Mutating a nanobody against a Rieske domain-containing protein

The site on this Rieske domain-containing protein from Deferribacterales mixes acidic and basic side chains with aromatic rings and exposed backbone, spread over strands and loops. Water already solvates the polar groups well, so a binder that covers them has to supply suitable partners while also fitting against the nonpolar patches. All structures and binding changes described here were computed by a predictive model, and none was measured in the lab.

Target sequence: MDFIKAAKTEDFENINWKTVKILAKNIGIFKRDDGSFYAMEISCKHQQANLLANGLPKSGSLIKCHRHGWEYDLSTGKCLTHPDGYSDLRFYDLKVENGVIFISASPLPKD

Starting nanobody: QVQLQESGGGLVQAGGSLRLSCAVSGISLSLLNMYWYRQAPGKQRELVAIIYRSGTLYYADSAKGRFTISRDNTKNTVYLQMDNLKPEDTAVYYCNAQRRAAQYWGQGTQVTVSS

Computed backbone of the complex, before any changes:
Amino acid sequence: MDFIKAAKTEDFENINWKTVKILAKNIGIFKRDDGSFYAMEISCKHQQANLLANGLPKSGSLIKCHRHGWEYDLSTGKCLTHPDGYSDLRFYDLKVENGVIFISASPLPKD
Amino acid sequence: QVQLQESGGGLVQAGGSLRLSCAVSGISLSLLNMYWYRQAPGKQRELVAIIYRSGTLYYADSAKGRFTISRDNTKNTVYLQMDNLKPEDTAVYYCNAQRRAAQYWGQGTQVTVSS
Repeated sequence: MDFIKAAKTEDFENINWKTVKILAKNIGIFKRDDGSFYAMEISCKHQQANLLANGLPKSGSLIKCHRHGWEYDLSTGKCLTHPDGYSDLRFYDLKVENGVIFISASPLPKD
Repeated sequence: QVQLQESGGGLVQAGGSLRLSCAVSGISLSLLNMYWYRQAPGKQRELVAIIYRSGTLYYADSAKGRFTISRDNTKNTVYLQMDNLKPEDTAVYYCNAQRRAAQYWGQGTQVTVSS
């Protein structure tokens, strides 16, 4: 599996999330309290709106796309509005080497 | 439901060795990035080692050359082989599994290294 440079760990010294654009996708990179990271697609499947345009939800993991109100659970990537298996946000594999955050070129398998 | 269970901790003299195990149930190990952390009394939890799904390994400077992380997918278990132990390695060791946004923690196993 190919990995692509997405960010640096130093980018997260004062923030715990960041949006990057890779292969014409908006990808969210998130830093957990323990300093580890994960990566998830954050483009709404309907019209590719940036789901985090107004930041993270203040509480919980549910977010509503500002365009047509599609709702997602950011903790699982599931689209709640259209639970058809084709509308879910995809997660990407991630690794850190020498302060560089890499994400996989292909998303992780569904399920 | 996903559960992590550490074992293999104990009391050992400086210079000795221990092997920690982290048995994972409820999910295949092949889907996980696996971490070892440790926390000494009064200190912040610190990362010790990582084995990523890709097979890429990471070791903290305090662990390099002395500790080895590995996994056995057929036993669904991750290991931390600790050699040449020092009193400063005394801590509770936690295994941690990460998949997508979620993470799972074991309850920890105590390692005590006497001089």

Residues are numbered sequentially along each chain, not by an antibody scheme. In the starting model, the nanobody's CDR2 residues Tyr52, Arg53, Ser54 and Thr56 met target Phe3, Asp93, Lys95 and Val96. Its CDR3 residues Gln98, Arg100, Ala101 and Gln103 gathered around target Arg32. Tyr35 of CDR1 rested on target Ser36, and framework residues Tyr37 and Trp105 lay against target Asp34.

Tyr35Trp, in CDR1, left predicted affinity about the same as at the start. The indole rested on target Ser36 as the phenol had, while binder Gln98 stopped packing against target Arg32. The larger ring found no new partner, and the starting design remained the running best.

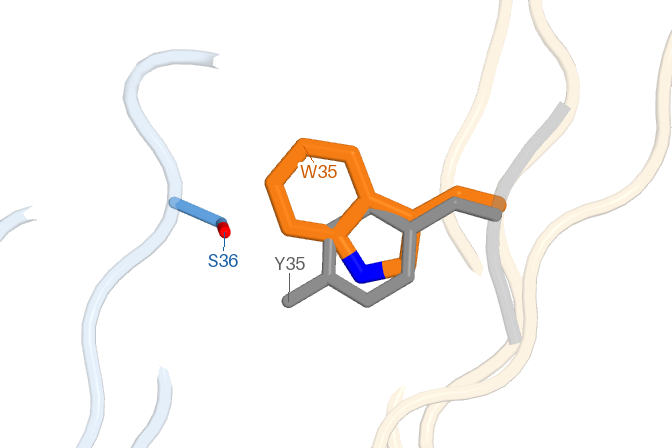
Tyr35Trp beside target Ser36, with the old side chain in gray, the new one in orange and the target in blue. The close-ups each come from a single predicted structure, whose polar contacts are dashed; only those that persist from model to model count as bonds in the text.

Tyr35Val was a better predicted binder and became the running best. The short, branched side chain gave up the contact with target Ser36 and made no lasting contact of its own, but binder Tyr52 gained packing against target Val96. Removing the rigid ring may have let the neighboring surface settle, although that is only an inference.

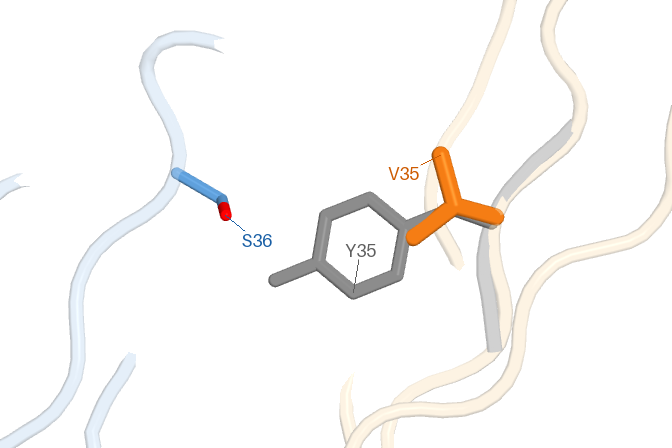
Tyr35Val shown with target Ser36.

Tyr52Phe, in CDR2, was predicted to bind far worse than the Val35 design and was dropped. Tyrosine had lain against target Lys95 and Val96 and hydrogen-bonded to the Val96 backbone. With phenylalanine, the nanobody could not be placed reliably, so there were no new contacts to interpret. The two side chains differ only by a hydroxyl, which suggested that the backbone hydrogen bond mattered.

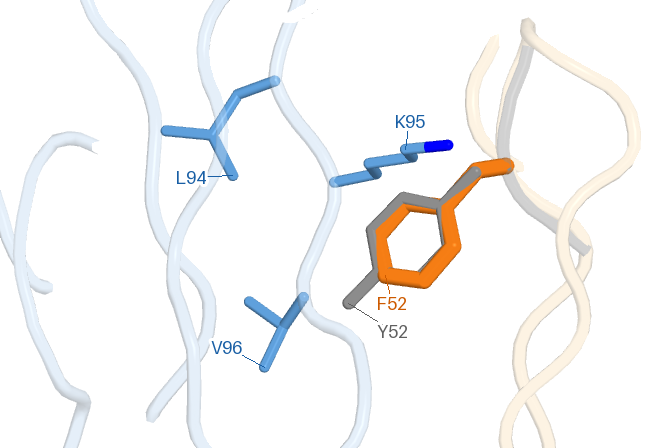
Tyr52Phe laid onto the earlier design's pose, with target Leu94, Lys95 and Val96.

Predicted affinity rose with Ser54Asp, also in CDR2. Serine had sat against target Phe3, whereas aspartate formed a salt bridge with target Lys95. That lysine was already held by binder Tyr52 and Thr56, so the carboxylate probably benefited from a well-positioned opposite charge. The running best now carried Tyr35Val + Ser54Asp.

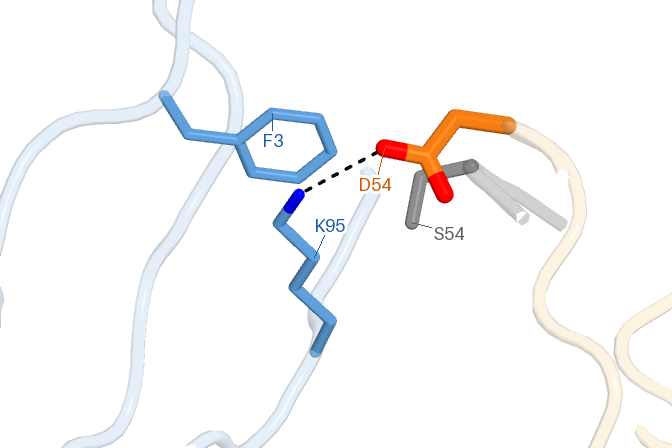
Ser54Asp shown with target Phe3 and Lys95.

Leu31Gly, in CDR1, made no appreciable difference to predicted binding. Neither leucine nor glycine touched the target consistently, which fit a position contributing little to the interface. The mutation was not kept.

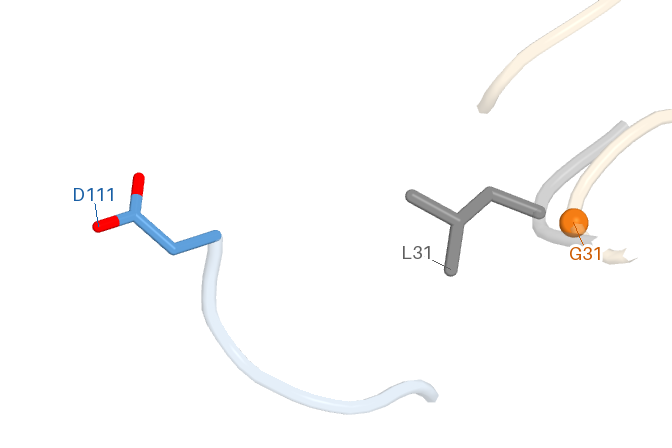
Leu31Gly shown with target Asp111.

Tyr52Phe, now made with Asp54 present, was a poorer predicted binder than the running best. This time the complex could be modelled: the phenyl ring lay against target Lys95 and Val96, and binder Arg53 added packing against target Asp93. The hydrogen bond to the target Val96 backbone was gone, however, and packing apparently could not replace it. The new salt bridge may have helped hold the nanobody in place. Tyr52 stayed.

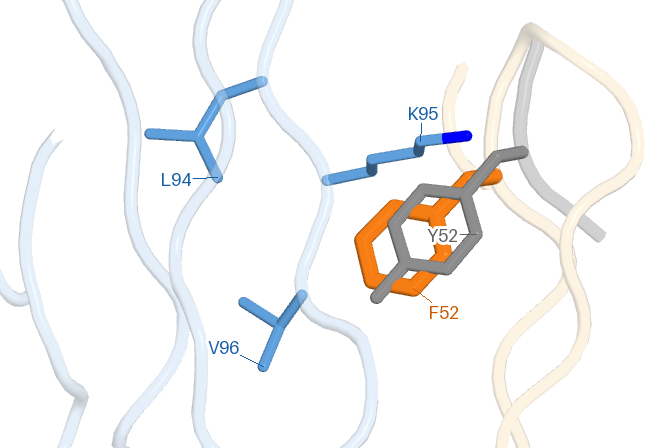
Tyr52Phe shown with target Leu94, Lys95 and Val96.

With Tyr52Glu, predicted affinity fell sharply, and the mutant was discarded. No dependable binding arrangement emerged. A second acid near target Lys95 might look attractive, but glutamate lacks the flat ring that lay along the lysine. When charged, it also cannot donate a hydrogen bond, as the tyrosine hydroxyl may have done to the target Val96 backbone.

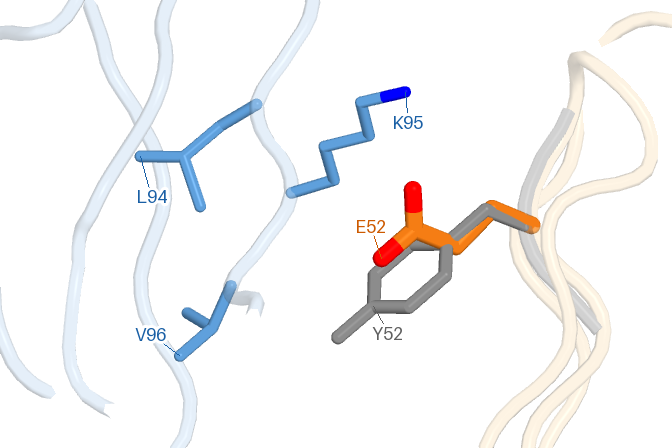
Tyr52Glu superimposed on the earlier design's pose, with target Leu94, Lys95 and Val96.

Asp54Pro was a much poorer predicted binder. Proline touched target Phe3 but could not form the salt bridge with target Lys95, and binder Thr56 lost its hydrogen bond to the same lysine. Proline also restricts the backbone and may have disturbed the loop, though leaving the lysine without these polar partners was the simpler explanation. Asp54 was retained.

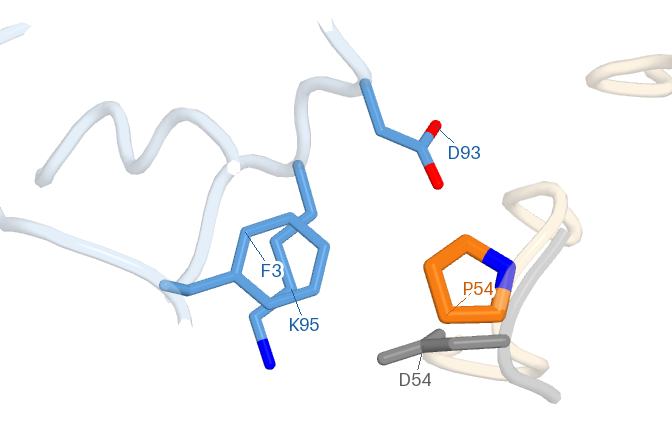
Asp54Pro shown with target Phe3, Asp93 and Lys95.

Val35Arg was predicted to bind better, making Tyr35Arg + Ser54Asp the running best relative to the start. Arginine reached target Ser36, which valine had not. Binder Gln98 regained its packing against target Arg32, while binder Gln103 lost a hydrogen bond it had been making to target Asp34. Touching Ser36 could not be the whole reason, since tyrosine and tryptophan had done so too. A flexible chain with a guanidinium tip may have suited this polar patch better than an aromatic ring, but it formed no salt bridge.

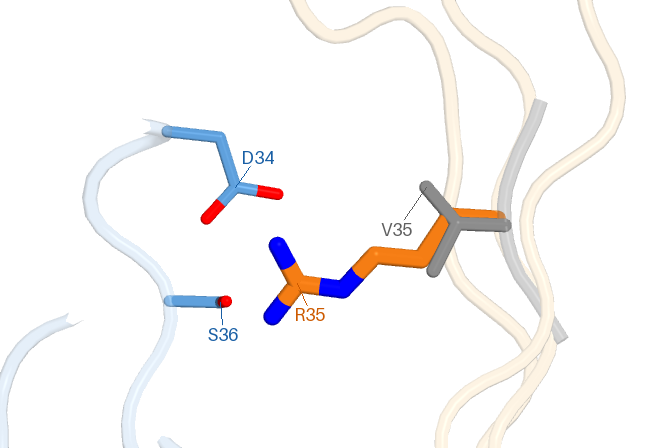
Val35Arg shown with target Asp34 and Ser36.

Ala101Glu, in CDR3, caused a large fall in predicted affinity and was set aside. Like alanine, glutamate hydrogen-bonded through its backbone to target Arg32 and lay against target Tyr38, Ser75 and Phe91. The differences appeared nearby. Binder Gln98 let go of target Arg32 and bonded to the target Phe37 backbone, binder Arg35 left target Serine 36, and binder Gln103 gained hydrogen bonds to target Asp34 and Ser36. Fitting in a longer, charged side chain seemed to force a less favorable network, despite the new bonds.

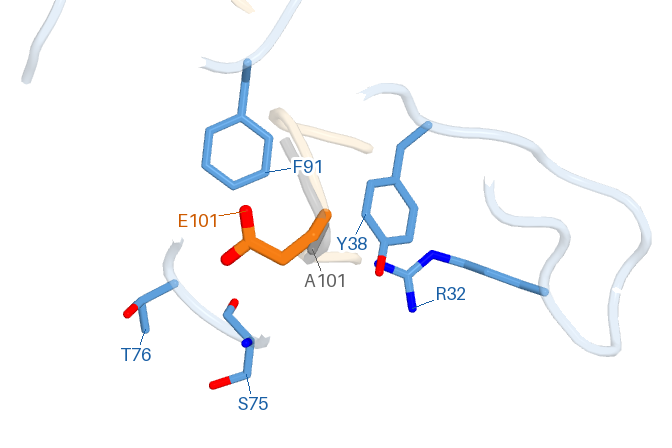
Ala101Glu among target Arg32, Tyr38, Ser75, Thr76 and Phe91.

Tyr52Glu, repeated with Arg35 in place, was predicted to bind far worse than the running best and again gave no trustworthy model of the complex. The gain in CDR1 evidently did not make up for losing tyrosine's contacts with target Lys95 and Val96. The running best was unchanged.

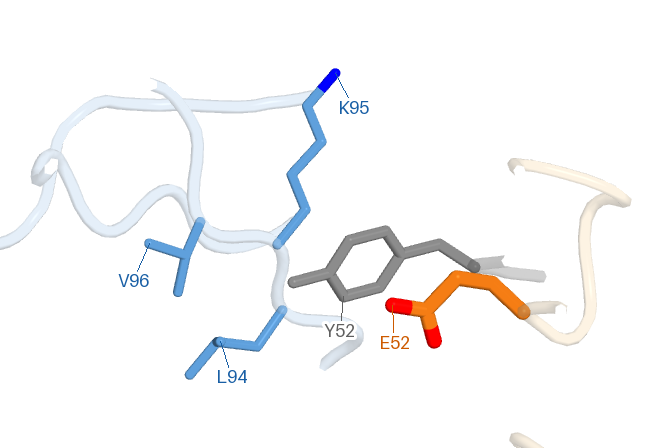
Tyr52Glu shown with target Leu94, Lys95 and Val96.

Predicted affinity fell steeply with Asp54Asn, which was not carried forward. In the running best, aspartate both touched target Phe3 and paired with target Lys95. Asparagine only grazed Phe3, binder Thr56 lost its hold on the lysine, and binder Arg35 came away from target Ser36. A new contact between binder Arg53 and target Leu108 did not compensate. Because the amide is nearly the size of the carboxylate, this mutant pointed to charge as the important property.

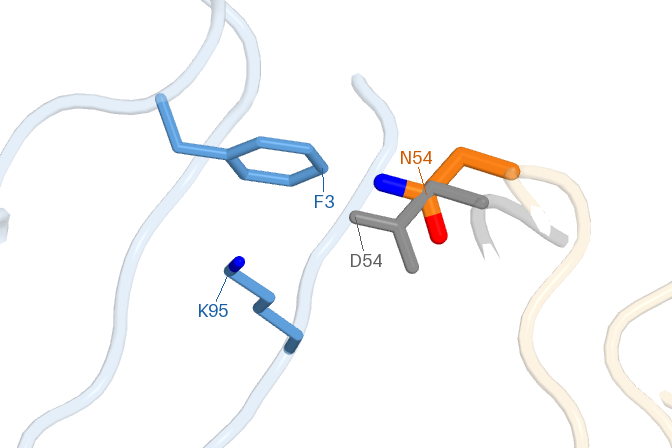
Asp54Asn shown with target Phe3 and Lys95.

Asp54Tyr was a far poorer predicted binder and was also rejected. The ring spread across target Phe3, Asp93 and Lys95, but the salt bridge disappeared. So did the hydrogen bonds from binder Tyr52 to target Val96 and from binder Thr56 to target Lys95, along with the contact of binder Arg35 with target Ser36. Broader packing appeared to be a bad trade for the polar network of CDR2.

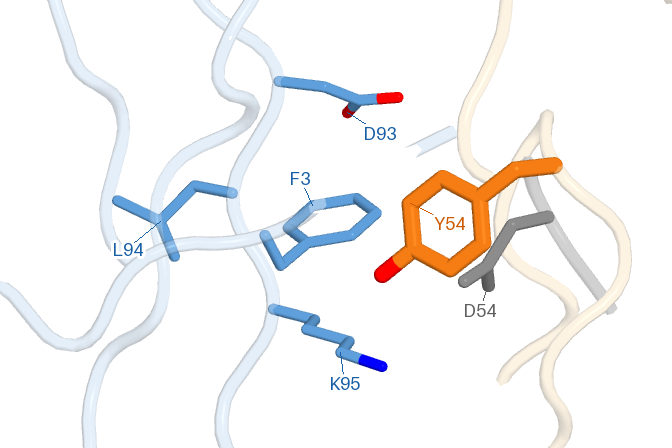
Asp54Tyr shown with target Phe3, Asp93, Leu94 and Lys95.

Ala101Tyr was predicted to bind much worse, so alanine stayed. Tyrosine kept the backbone hydrogen bond to target Arg32 and the packing against target Tyr38, Ser75 and Phe91. Yet binder Gln98 lost its contacts with that arginine, and binder Arg35 left target Ser36 and sat close to target Arg32, bringing like charges together. Since a neutral ring and an acid both upset these neighbors, size was a likely common cause.

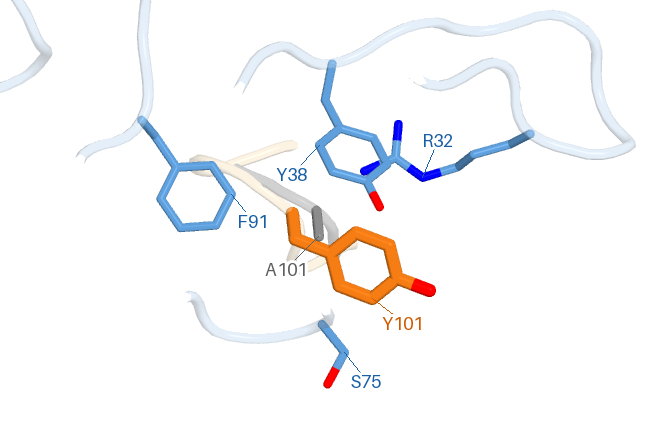
Ala101Tyr among target Arg32, Tyr38, Ser75 and Phe91.

Tyr52Ile lowered predicted affinity and was not kept. The nanobody docked differently, with isoleucine against target Met1, Leu108 and Pro109 instead of Lys95 and Val96. Those are reasonable partners for an aliphatic side chain, but the new arrangement was apparently worth less than the one tyrosine had supported.

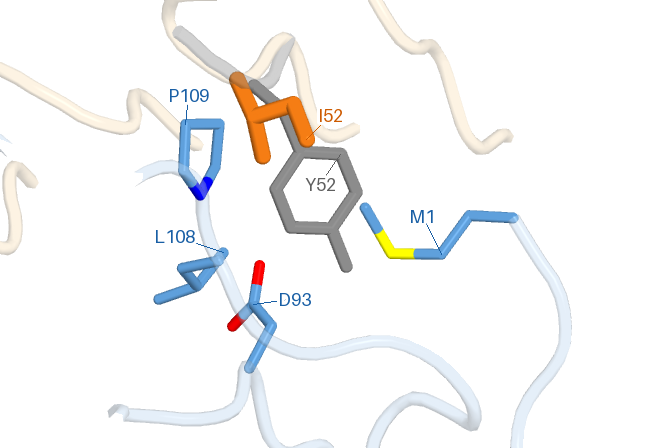
Tyr52Ile with the old binder laid onto the new pose, showing target Met1, Asp93, Leu108 and Pro109.

Ala101Ser was a poorer predicted binder and did not replace the running best. Serine retained the backbone bond to target Arg32 and the packing against target Tyr38 and Phe91, and it hydrogen-bonded to the backbone of target Ser75. The neighbors shifted much as they had with glutamate. Binder Gln98 exchanged its hydrogen bonds to target Arg32 and Ser36 for one to the Phe37 backbone, binder Gln103 bonded to target Asp34 and Ser36, and binder Arg35 lost its contact. Even an added hydroxyl seemed enough to disturb this region, though it cost less than the larger substitutions.

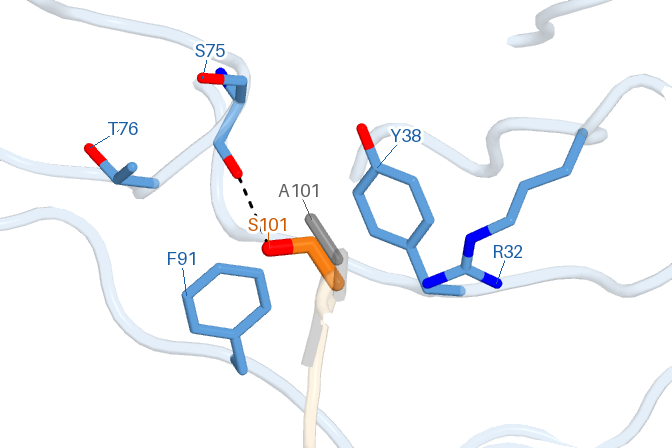
Ala101Ser among target Arg32, Tyr38, Ser75, Thr76 and Phe91.

Arg35Lys was predicted to bind worse, and arginine was retained. Lysine formed a salt bridge with target Asp34 in place of the packing against target Ser36. That exchange looks favorable, so the contacts did not explain the decline. Positive charge alone was not enough to reproduce arginine's effect.

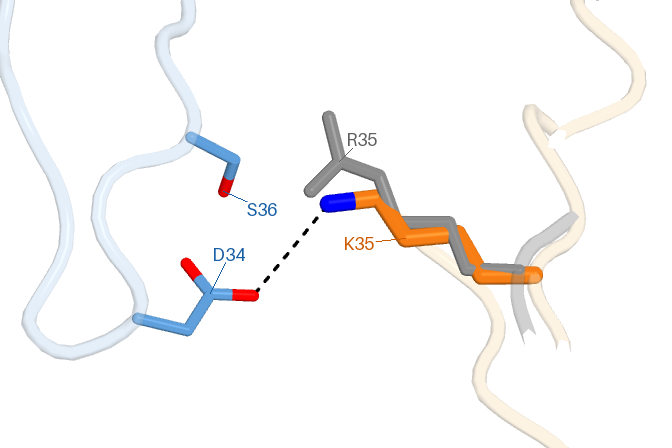
Arg35Lys shown with target Asp34 and Ser36.

The best design overall was Tyr35Arg + Ser54Asp, with position 35 reached by way of valine. It was a far better predicted binder than the starting nanobody, and its interface was modelled with confidence.

Final nanobody: QVQLQESGGGLVQAGGSLRLSCAVSGISLSLLNMRWYRQAPGKQRELVAIIYRDGTLYYADSAKGRFTISRDNTKNTVYLQMDNLKPEDTAVYYCNAQRRAAQYWGQGTQVTVSS

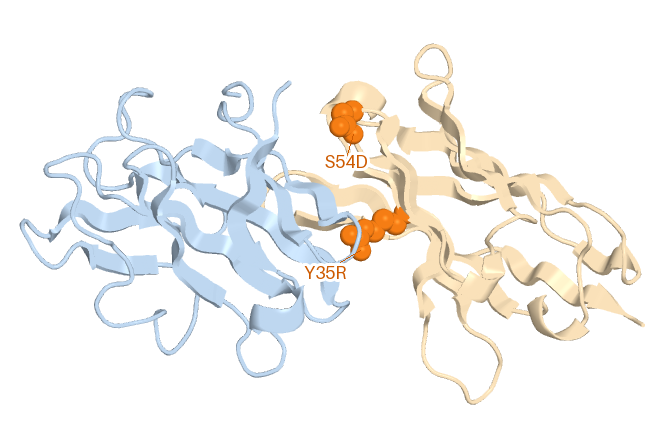
The whole final complex, with the target in pale blue, the binder in pale orange and the side chains changed by Tyr35Arg + Ser54Asp as orange spheres.

The predictions favored a binder that surrounds target Lys95 with complementary chemistry. That meant tyrosine at binder position 52, with a ring for the lysine and a hydroxyl for the target Val96 backbone, and aspartate at 54 for the salt bridge. Binder Thr56 and Arg53, the latter paired with target Asp93, completed this patch but were never mutated. Around target Arg32, the predictions favored a small alanine at binder position 101, fitted against target Tyr38, Ser75 and Phe91 and leaving binder Gln98 free to engage the arginine. Arginine did best at binder position 35, for less certain reasons, while the side chain at 31 appeared dispensable.

The changes to avoid, by these predictions, were removing the hydroxyl or ring at 52, putting a neutral residue at 54, enlarging 101, and treating lysine as equivalent to arginine at 35. Several poorer predicted binders gained packing, hydrogen bonds or a salt bridge, so on this target a new contact had to be weighed against the ones it displaced.